The target was an HTH araC/xylS-type domain-containing protein from an Alteromonas species: MARPKRFNTAQDFELQLSRIIEGLIDYHSRLPELERKDIQVAQIAEKLGVSINTLRRWCQEFSGVSAREFLAIYRVEKAKLLLKSGFKSSDVAHQLAFTEHKTFSALFKRHAHKTPSNFANYLFSAETSFLLSTRNYKAIKCLE

The starting binder was a 112-residue nanobody: EVQLVESGGGLVQAGGSLRLSCVASGITLNILGTAWYRQPPGNERDWVATIFLPFIYYADSVKGRFTVSRDNAKNTLYLQMNSLEPEDTATYYCWDSDSDIWGQGTLVTVSS

Here is the predicted structure of the unmutated complex.
């Protein structure tokens, strides 16, 4: 007998995970430097209202990667957007709640196969005021 | 072959509208990072709008006038541009963060 599923598709799960991760990034990036800590998988499980073991099972079932890997992918993809819009690598690391720039650079290179500097289009003007985490914006429903 | 192809550009009078399309082939558009940029005459490419599902972001200069959307079945990103101004004159490019690929661009010219 099938129980009602909490998620109908991999996309449904990944979108909810993205909302939680964005909230954690926003929370941690706003903390004073002395209080900043790395985002932990346990915080993601807590926001979903499940155990770490359940989150691991869901990640395997729906995304095929661990929660830690999904967090890494999320932050790197968001970093790509910020870098292409002219933000400095140090500002990007701060905005994405990294406690150390070297950690950000290593993670970025592992996933993007380029350093943040090499990925950034240094031909873009810094005039682009693109601060996703600090702008007043509304989430607008996309075509789904 | 992975490519992005923009279309829908043209000449339009101020106050007019255009709808740009970006069709992806060889990849599926990334839900975590597709975007429109534009390059006005004068060299620098400026950010316009981003889809980073479930979020959508707009540059202040186009907010309220432009709407980005996508049709996953057609693997296509759209930019609906309303109330066009001469300052919107530019070549418009789409970009996919996963592939780090740009399209060839489509020219939009807004006459006064």
């Amino acid at each position: 007998m099938a129980r009602p599923k909490r998620f109908n598709t991999a996309q449904d799960f990944e979108l909810q995970l993205s909302r939680i991760i964005e909230g954690l990034i926003d929370y941690h990036s706003r903390l004073p430097e002395l209080e900043r800590k790395d985002i932990q998988v346990a915080q993601i499980a807590e926001k979903l209202g499940v155990s770490i073991n359940t989150l691991r099972r869901w990640c395997q079932e729906f995304s095929g990667v661990s929660a830690r890997e999904f967090l890494a992918i999320y932050r790197v993809e968001k970093a790509k957007l910020l870098l292409k819009s002219g933000f400095k690598s140090s500002d990007v690391a701060h905005q994405l709640a990294f406690t150390e720039h070297k950690t950000f650079s290593a993670l970025f290179k592992r996933h993007a196969h380029k350093t943040p500097s090499n990925f950034a289009n240094y031909l873009f003007s810094a005039e682009t005021s693109f601060l996703l985490s600090t702008r007043n914006y509304k989430a607008i429903k996309c075509l789904e | 072959e992975v490519q992005l192809v923009e279309s829908g550009g043209g000449l339009v009078q101020a106050g007019g509208s255009l709808r740009l399309s970006c069709v992806a082939s060889g990849i599926t558009l990334n839900i975590l990072g597709t975007a429109w940029y534009r390059q006005p005459p004068g060299n620098e490419r400026d950010w316009v709008a981003t889809i980073f599902l479930p979020f959508i972001y707009y540059a202040d200069s186009v907010k309220g006038r432009f709407t980005v959307s996508r049709d996953n079945a057609k693997n296509t990103l759209y930019l609906q541009m309303n109330s066009l101004e001469p300052e919107d004159t530019a070549t418009y490019y789409c970009w996919d963060s996963d592939s780090d690929i740009w399209g060839q661009g489509t020219l939009v010219t807004v006459s006064s």

The site centred on the target's helical residues Y74, E77, K78, K80, L81 and K84, a mix of greasy and charged side chains, with F124 on a nearby loop. All three of the nanobody's CDR loops and part of its framework made contact. Numbering is sequential along each chain, not an antibody scheme.

Every structure and binding effect here was computed, not measured. Each design was built on and compared with the reference, meaning the best design so far.

The first replacement was Y57→F in CDR2, removing the hydroxyl from a tyrosine that rested on target L132. It was predicted to be very harmful. The nanobody could no longer be placed reliably, which suggests that the hydroxyl mattered, although the starting contacts did not show why.

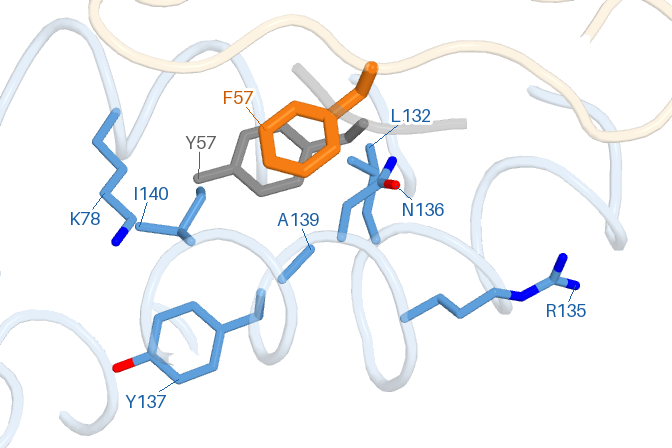
Y57→F near target K78 and L132, with the old side chain gray, the new one orange and target residues blue. These views use one predicted model apiece and draw its polar contacts as dashes; the discussion ignores those that don't recur across predictions.

I51→F enlarged a CDR2 residue that had no consistent target contact. Computed binding went down sharply, and no dependable binding mode remained. The larger ring may have disturbed the loop's own packing.

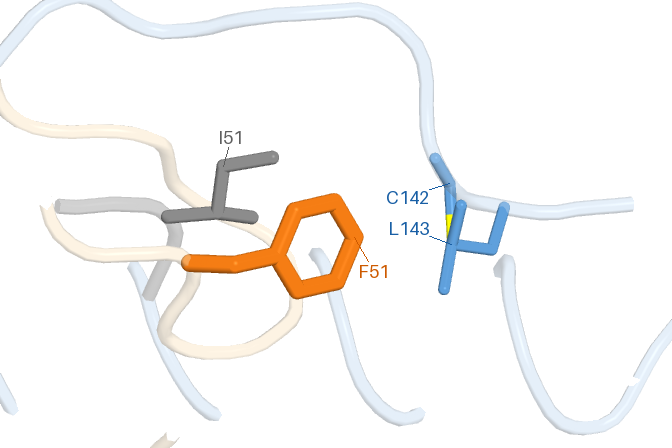
I51→F with target C142 and L143.

Next came F52→N, I56→F and Y57→F together. Binder F52 lay against target Y74, E77, K78 and L81, while I56 grazed target I140 and Y57 met target L132. Predicted binding was greatly reduced, leaving the placement uncertain. Losing the ring at 52 was plausibly costly, but Y57→F alone had already produced a similar result.

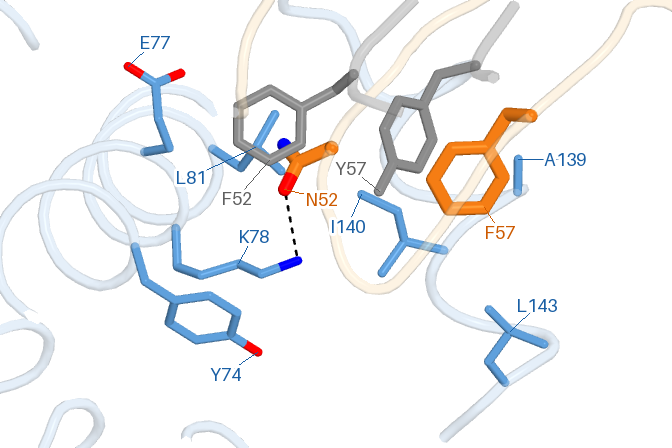
F52→N and Y57→F with target Y74, E77, K78 and L81.

P54→R replaced a CDR2 proline that sat against target R19. The modelled interface deteriorated badly, with no trustworthy arrangement to inspect. A long, positive side chain may have been unwelcome beside the target's arginine.

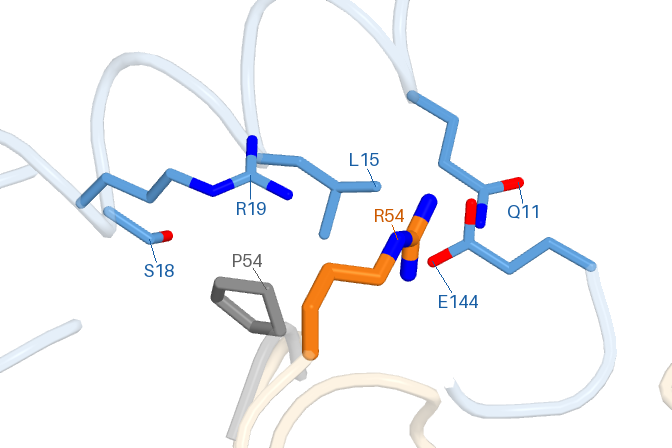
P54→R laid onto the earlier pose, near target L15, S18 and R19.

L53→W and F55→R changed a leucine that brushed target Q11, L15 and S18 and a phenylalanine that leaned on target E22. The pair was predicted to be very harmful. No clear pose emerged, so crowding at 53 and the loss of a ring at 55 were only candidate explanations.

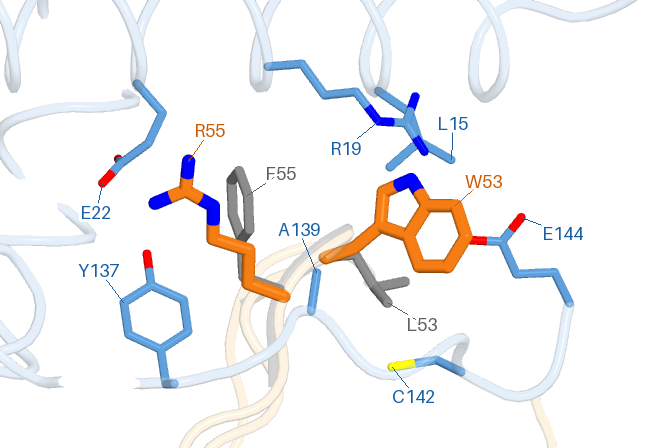
L53→W and F55→R laid onto the earlier pose, near target L15, R19 and E22.

Another CDR2 design combined F55→L, I56→V and Y58→I. The first position touched target E22, the second just reached target I140, and the third had no stable partner. Computed binding fell steeply, and the docking became unreliable. Shrinking three neighbours at once may have left the loop poorly supported.

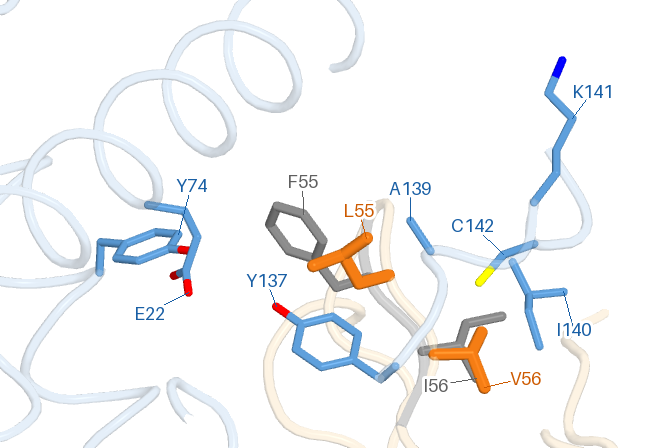
F55→L and I56→V laid onto the earlier pose, near target E22, Y137 and I140.

In CDR1, L32→F replaced a leucine lying against target Y74 and E77. Predicted binding was improved, and this design became the reference. The phenylalanine kept both partners, while the pose shifted and binder N30 lost its hydrogen bond to target E77. A broad ring probably covered this helical surface better.

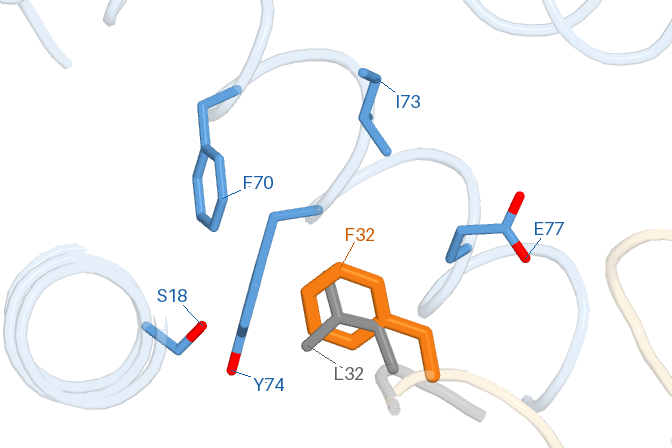
L32→F with target F70, I73, Y74 and E77.

P54→S and Y57→S followed. In the new reference, the proline touched target L15 and R19, and the tyrosine hydrogen-bonded to target K78. The modelled interface deteriorated severely. Binder S54 kept only target L15, S57 had no lasting contact, and the pose moved, separating binder F32 from target Y74. Serine was probably too short to stand in for tyrosine, though the two replacements were not tested separately.

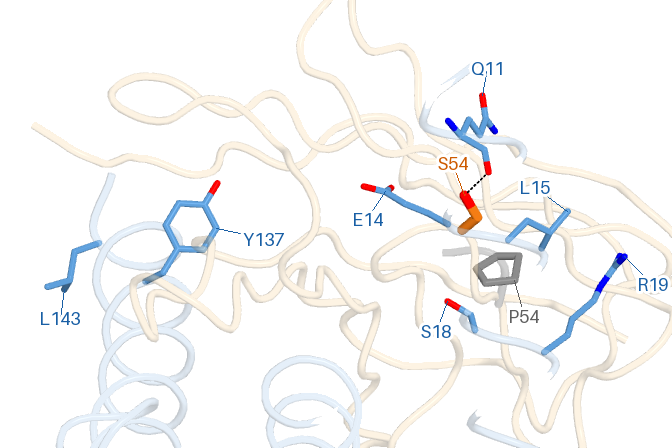
P54→S with target L15, S18 and R19.

F52→L, Y58→R and D98→Q altered, respectively, the ring against target Y74, E77, K78 and L81, a residue without a steady partner, and a CDR3 acid close to the likewise negative target E77. Computed binding went down. In a shifted pose, binder L52 lost target E77, R58 skimmed target A139, and Q98 held no contact. Thinner packing at 52 may have outweighed any relief from repulsion.

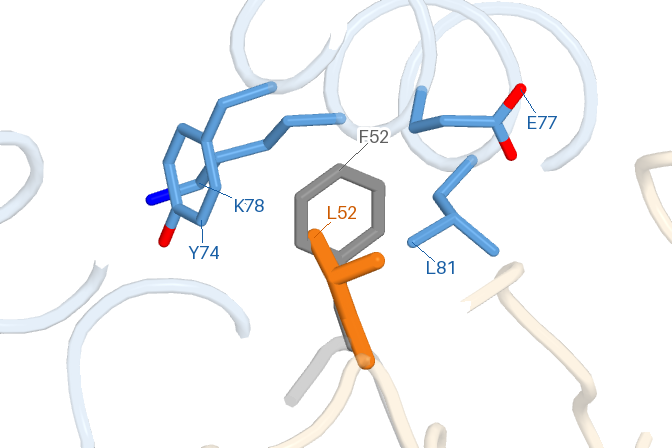
F52→L with target Y74, E77, K78 and L81, the old binder laid onto the new pose.

I31→R and A35→V changed two CDR1 residues that made no regular contact with the target. The modelled interface improved, and both were carried into the reference. Binder R31 formed a salt bridge with target E14, and V35 reached target F124. The pose also adjusted, restoring the hydrogen bond from binder N30 to target E77. The charge pair, the extra hydrophobic contact or both could have been responsible.

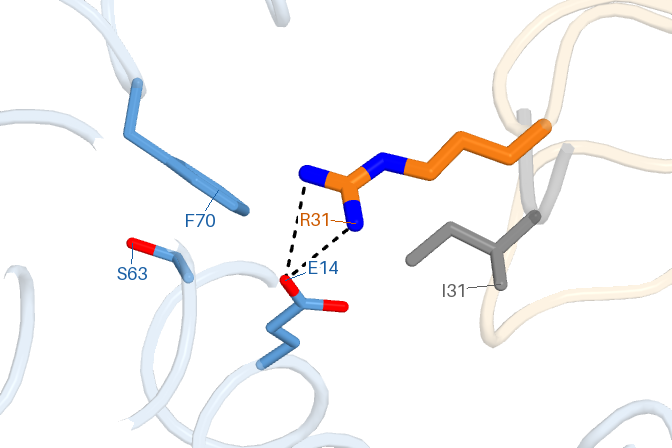
I31→R with target E14, S63 and F70.

F52→H put a more polar ring in place of the one touching target Y74, E77, K78 and L81. Predicted binding was reduced. Histidine kept those neighbours and added a hydrogen bond to the backbone of target K78, but binder R45 lost its hydrogen bonds to target S125. This patch seemed to value a hydrophobic ring above an extra polar bond.

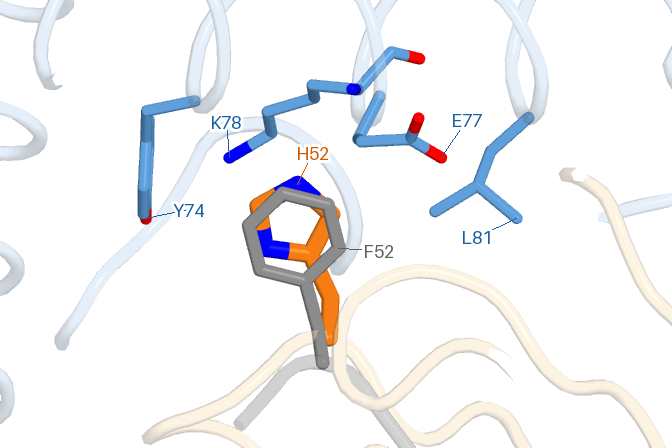
F52→H with target Y74, E77, K78 and L81.

N30→R, I56→V and S97→R came together. Binder N30 and S97 both hydrogen-bonded to target E77, S97 also held target K80, and I56 touched target I140 while pairing backbones with target K138. The combination was predicted to be very harmful, and gave no credible pose. Arginine might seem a natural partner for a glutamate, but it may not have fitted where the small serine sat.

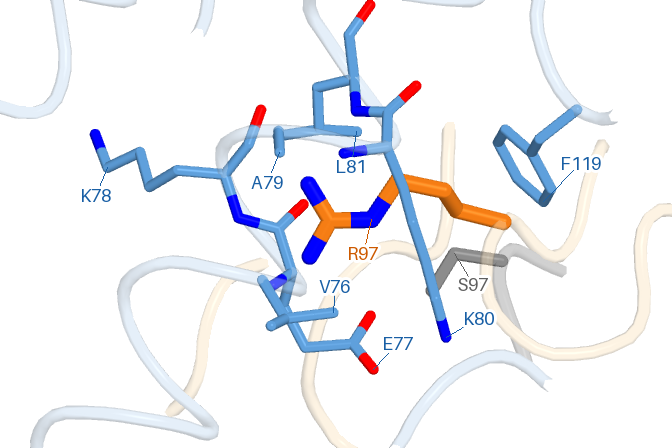
S97→R laid onto the earlier pose, near target E77, K80 and L81.

W95→F trimmed a CDR3 tryptophan nestled among target K80, L81, K84, F119, L123 and F124. Computed binding dropped sharply, and the complex became ill-defined. The smaller ring probably could not span this broad patch of hydrophobic residues and lysine stems.

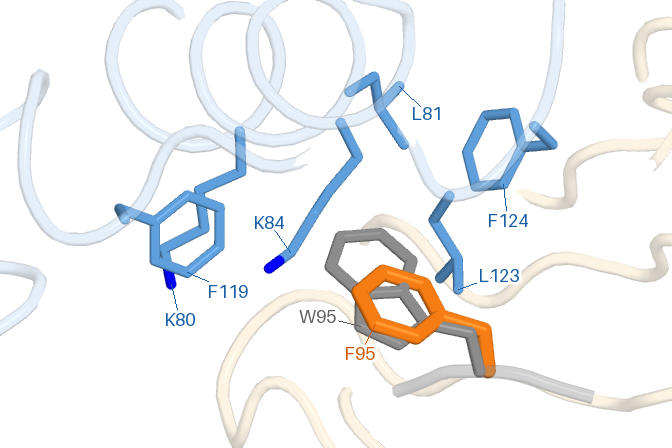
W95→F laid onto the earlier pose, among target K80, L81, K84, F119, L123 and F124.

N30→S, P54→G and D98→K replaced an asparagine bonded to target E77, a proline that touched target L15 and paired backbones with target I140, and the acid near target E77. The set was predicted to be helpful and became the reference. The new residues made only glancing contacts: S30 with target E77, G54 with target L15, A139 and I140, and K98 with target K80. Binder L53 traded target I140 for Y74. Reduced repulsion or a freer CDR2 could explain the gain, but neither was isolated.

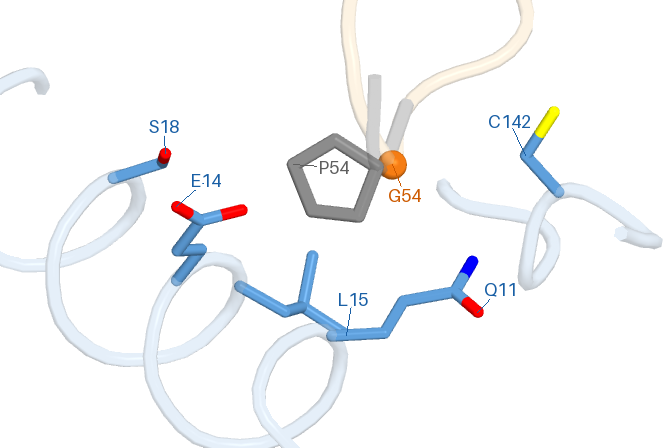
P54→G with target Q11, E14, L15 and S18.

F32→D swapped the ring now resting on target I73 and E77 for a small acid. The modelled interface deteriorated. Aspartate lost target I73 and sat close to target E77, so lost packing and like-charge repulsion were the likely costs.

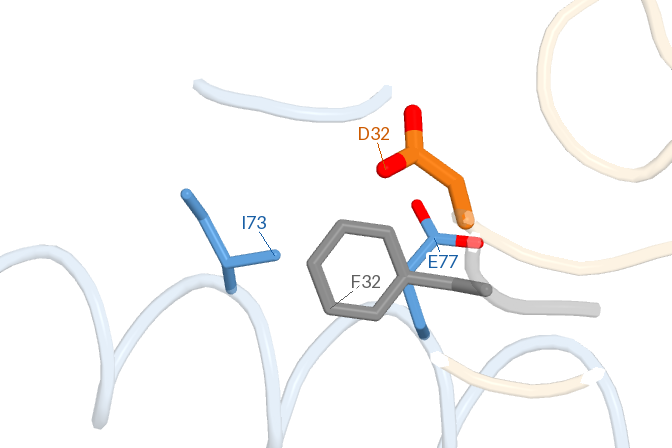
F32→D with target I73 and E77.

F32→V, F52→E and Y57→N removed three aromatic rings. The first two covered the target helix between I73 and L81, while the tyrosine bonded to target K78 and touched target F130 and S133. Predicted binding was far lower, with no convincing placement. Stripping so much packing surface while adding an acid near target E77 was probably too much.

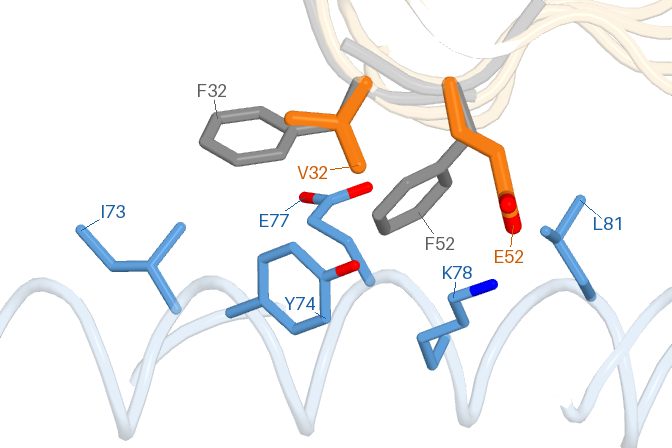
F52→E and F32→V laid onto the earlier pose, near target I73, Y74, E77, K78 and L81.

I56→T introduced a small polar residue where isoleucine lay against target I140. It was predicted to be harmless but brought no clear gain, so the reference stayed. Threonine made no persistent contact, which suggests that this packing was dispensable.

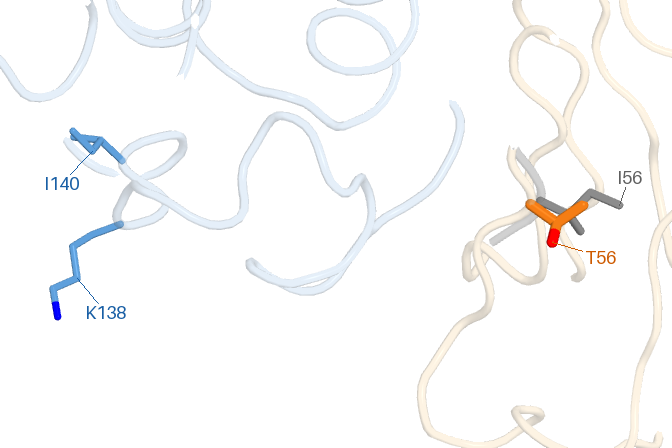
I56→T with target K138 and I140.

The best design overall carried N30→S, I31→R, L32→F, A35→V, P54→G and D98→K, and its predicted binding was greatly improved over the start: EVQLVESGGGLVQAGGSLRLSCVASGITLSRFGTVWYRQPPGNERDWVATIFLGFIYYADSVKGRFTVSRDNAKNTLYLQMNSLEPEDTATYYCWDSKSDIWGQGTLVTVSS

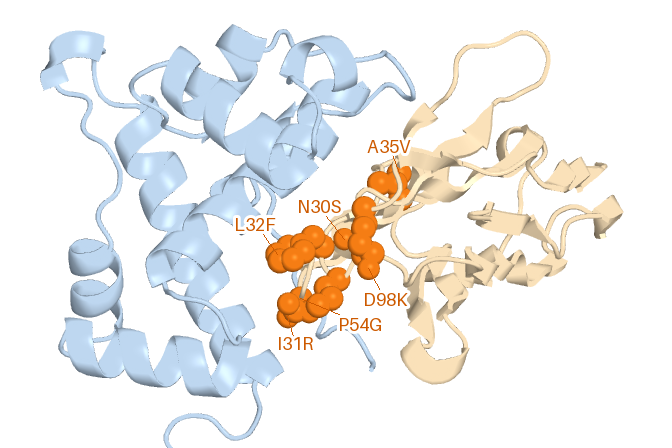
The final complex, with the target pale blue, the binder pale orange and side chains that differ from the start as orange spheres.

Against this target, the predictions favored large aromatics on the central helix: binder F32 over target I73 and E77, F52 over target Y74 through L81, and W95 between target L81 and F119. Position 57 did best as tyrosine, whose hydroxyl could reach target K78. Binder V35, Y37 and W47 covered target F124. Polar contacts surrounded this core, with binder R31 paired to target E14, a small S97 bonded to target E77, and D100 paired to target K84 and K114, although none of these was tested alone.

The predictions argued against shrinking W95, making 32 or 52 polar, dropping the hydroxyl at 57, or putting phenylalanine at 51 or arginine at 54. Position 56 tolerated threonine, and glycine at 54 worked in combination. Overall, they favored keeping the aromatic core intact, matching charges around its edge, and keeping acids away from target E77.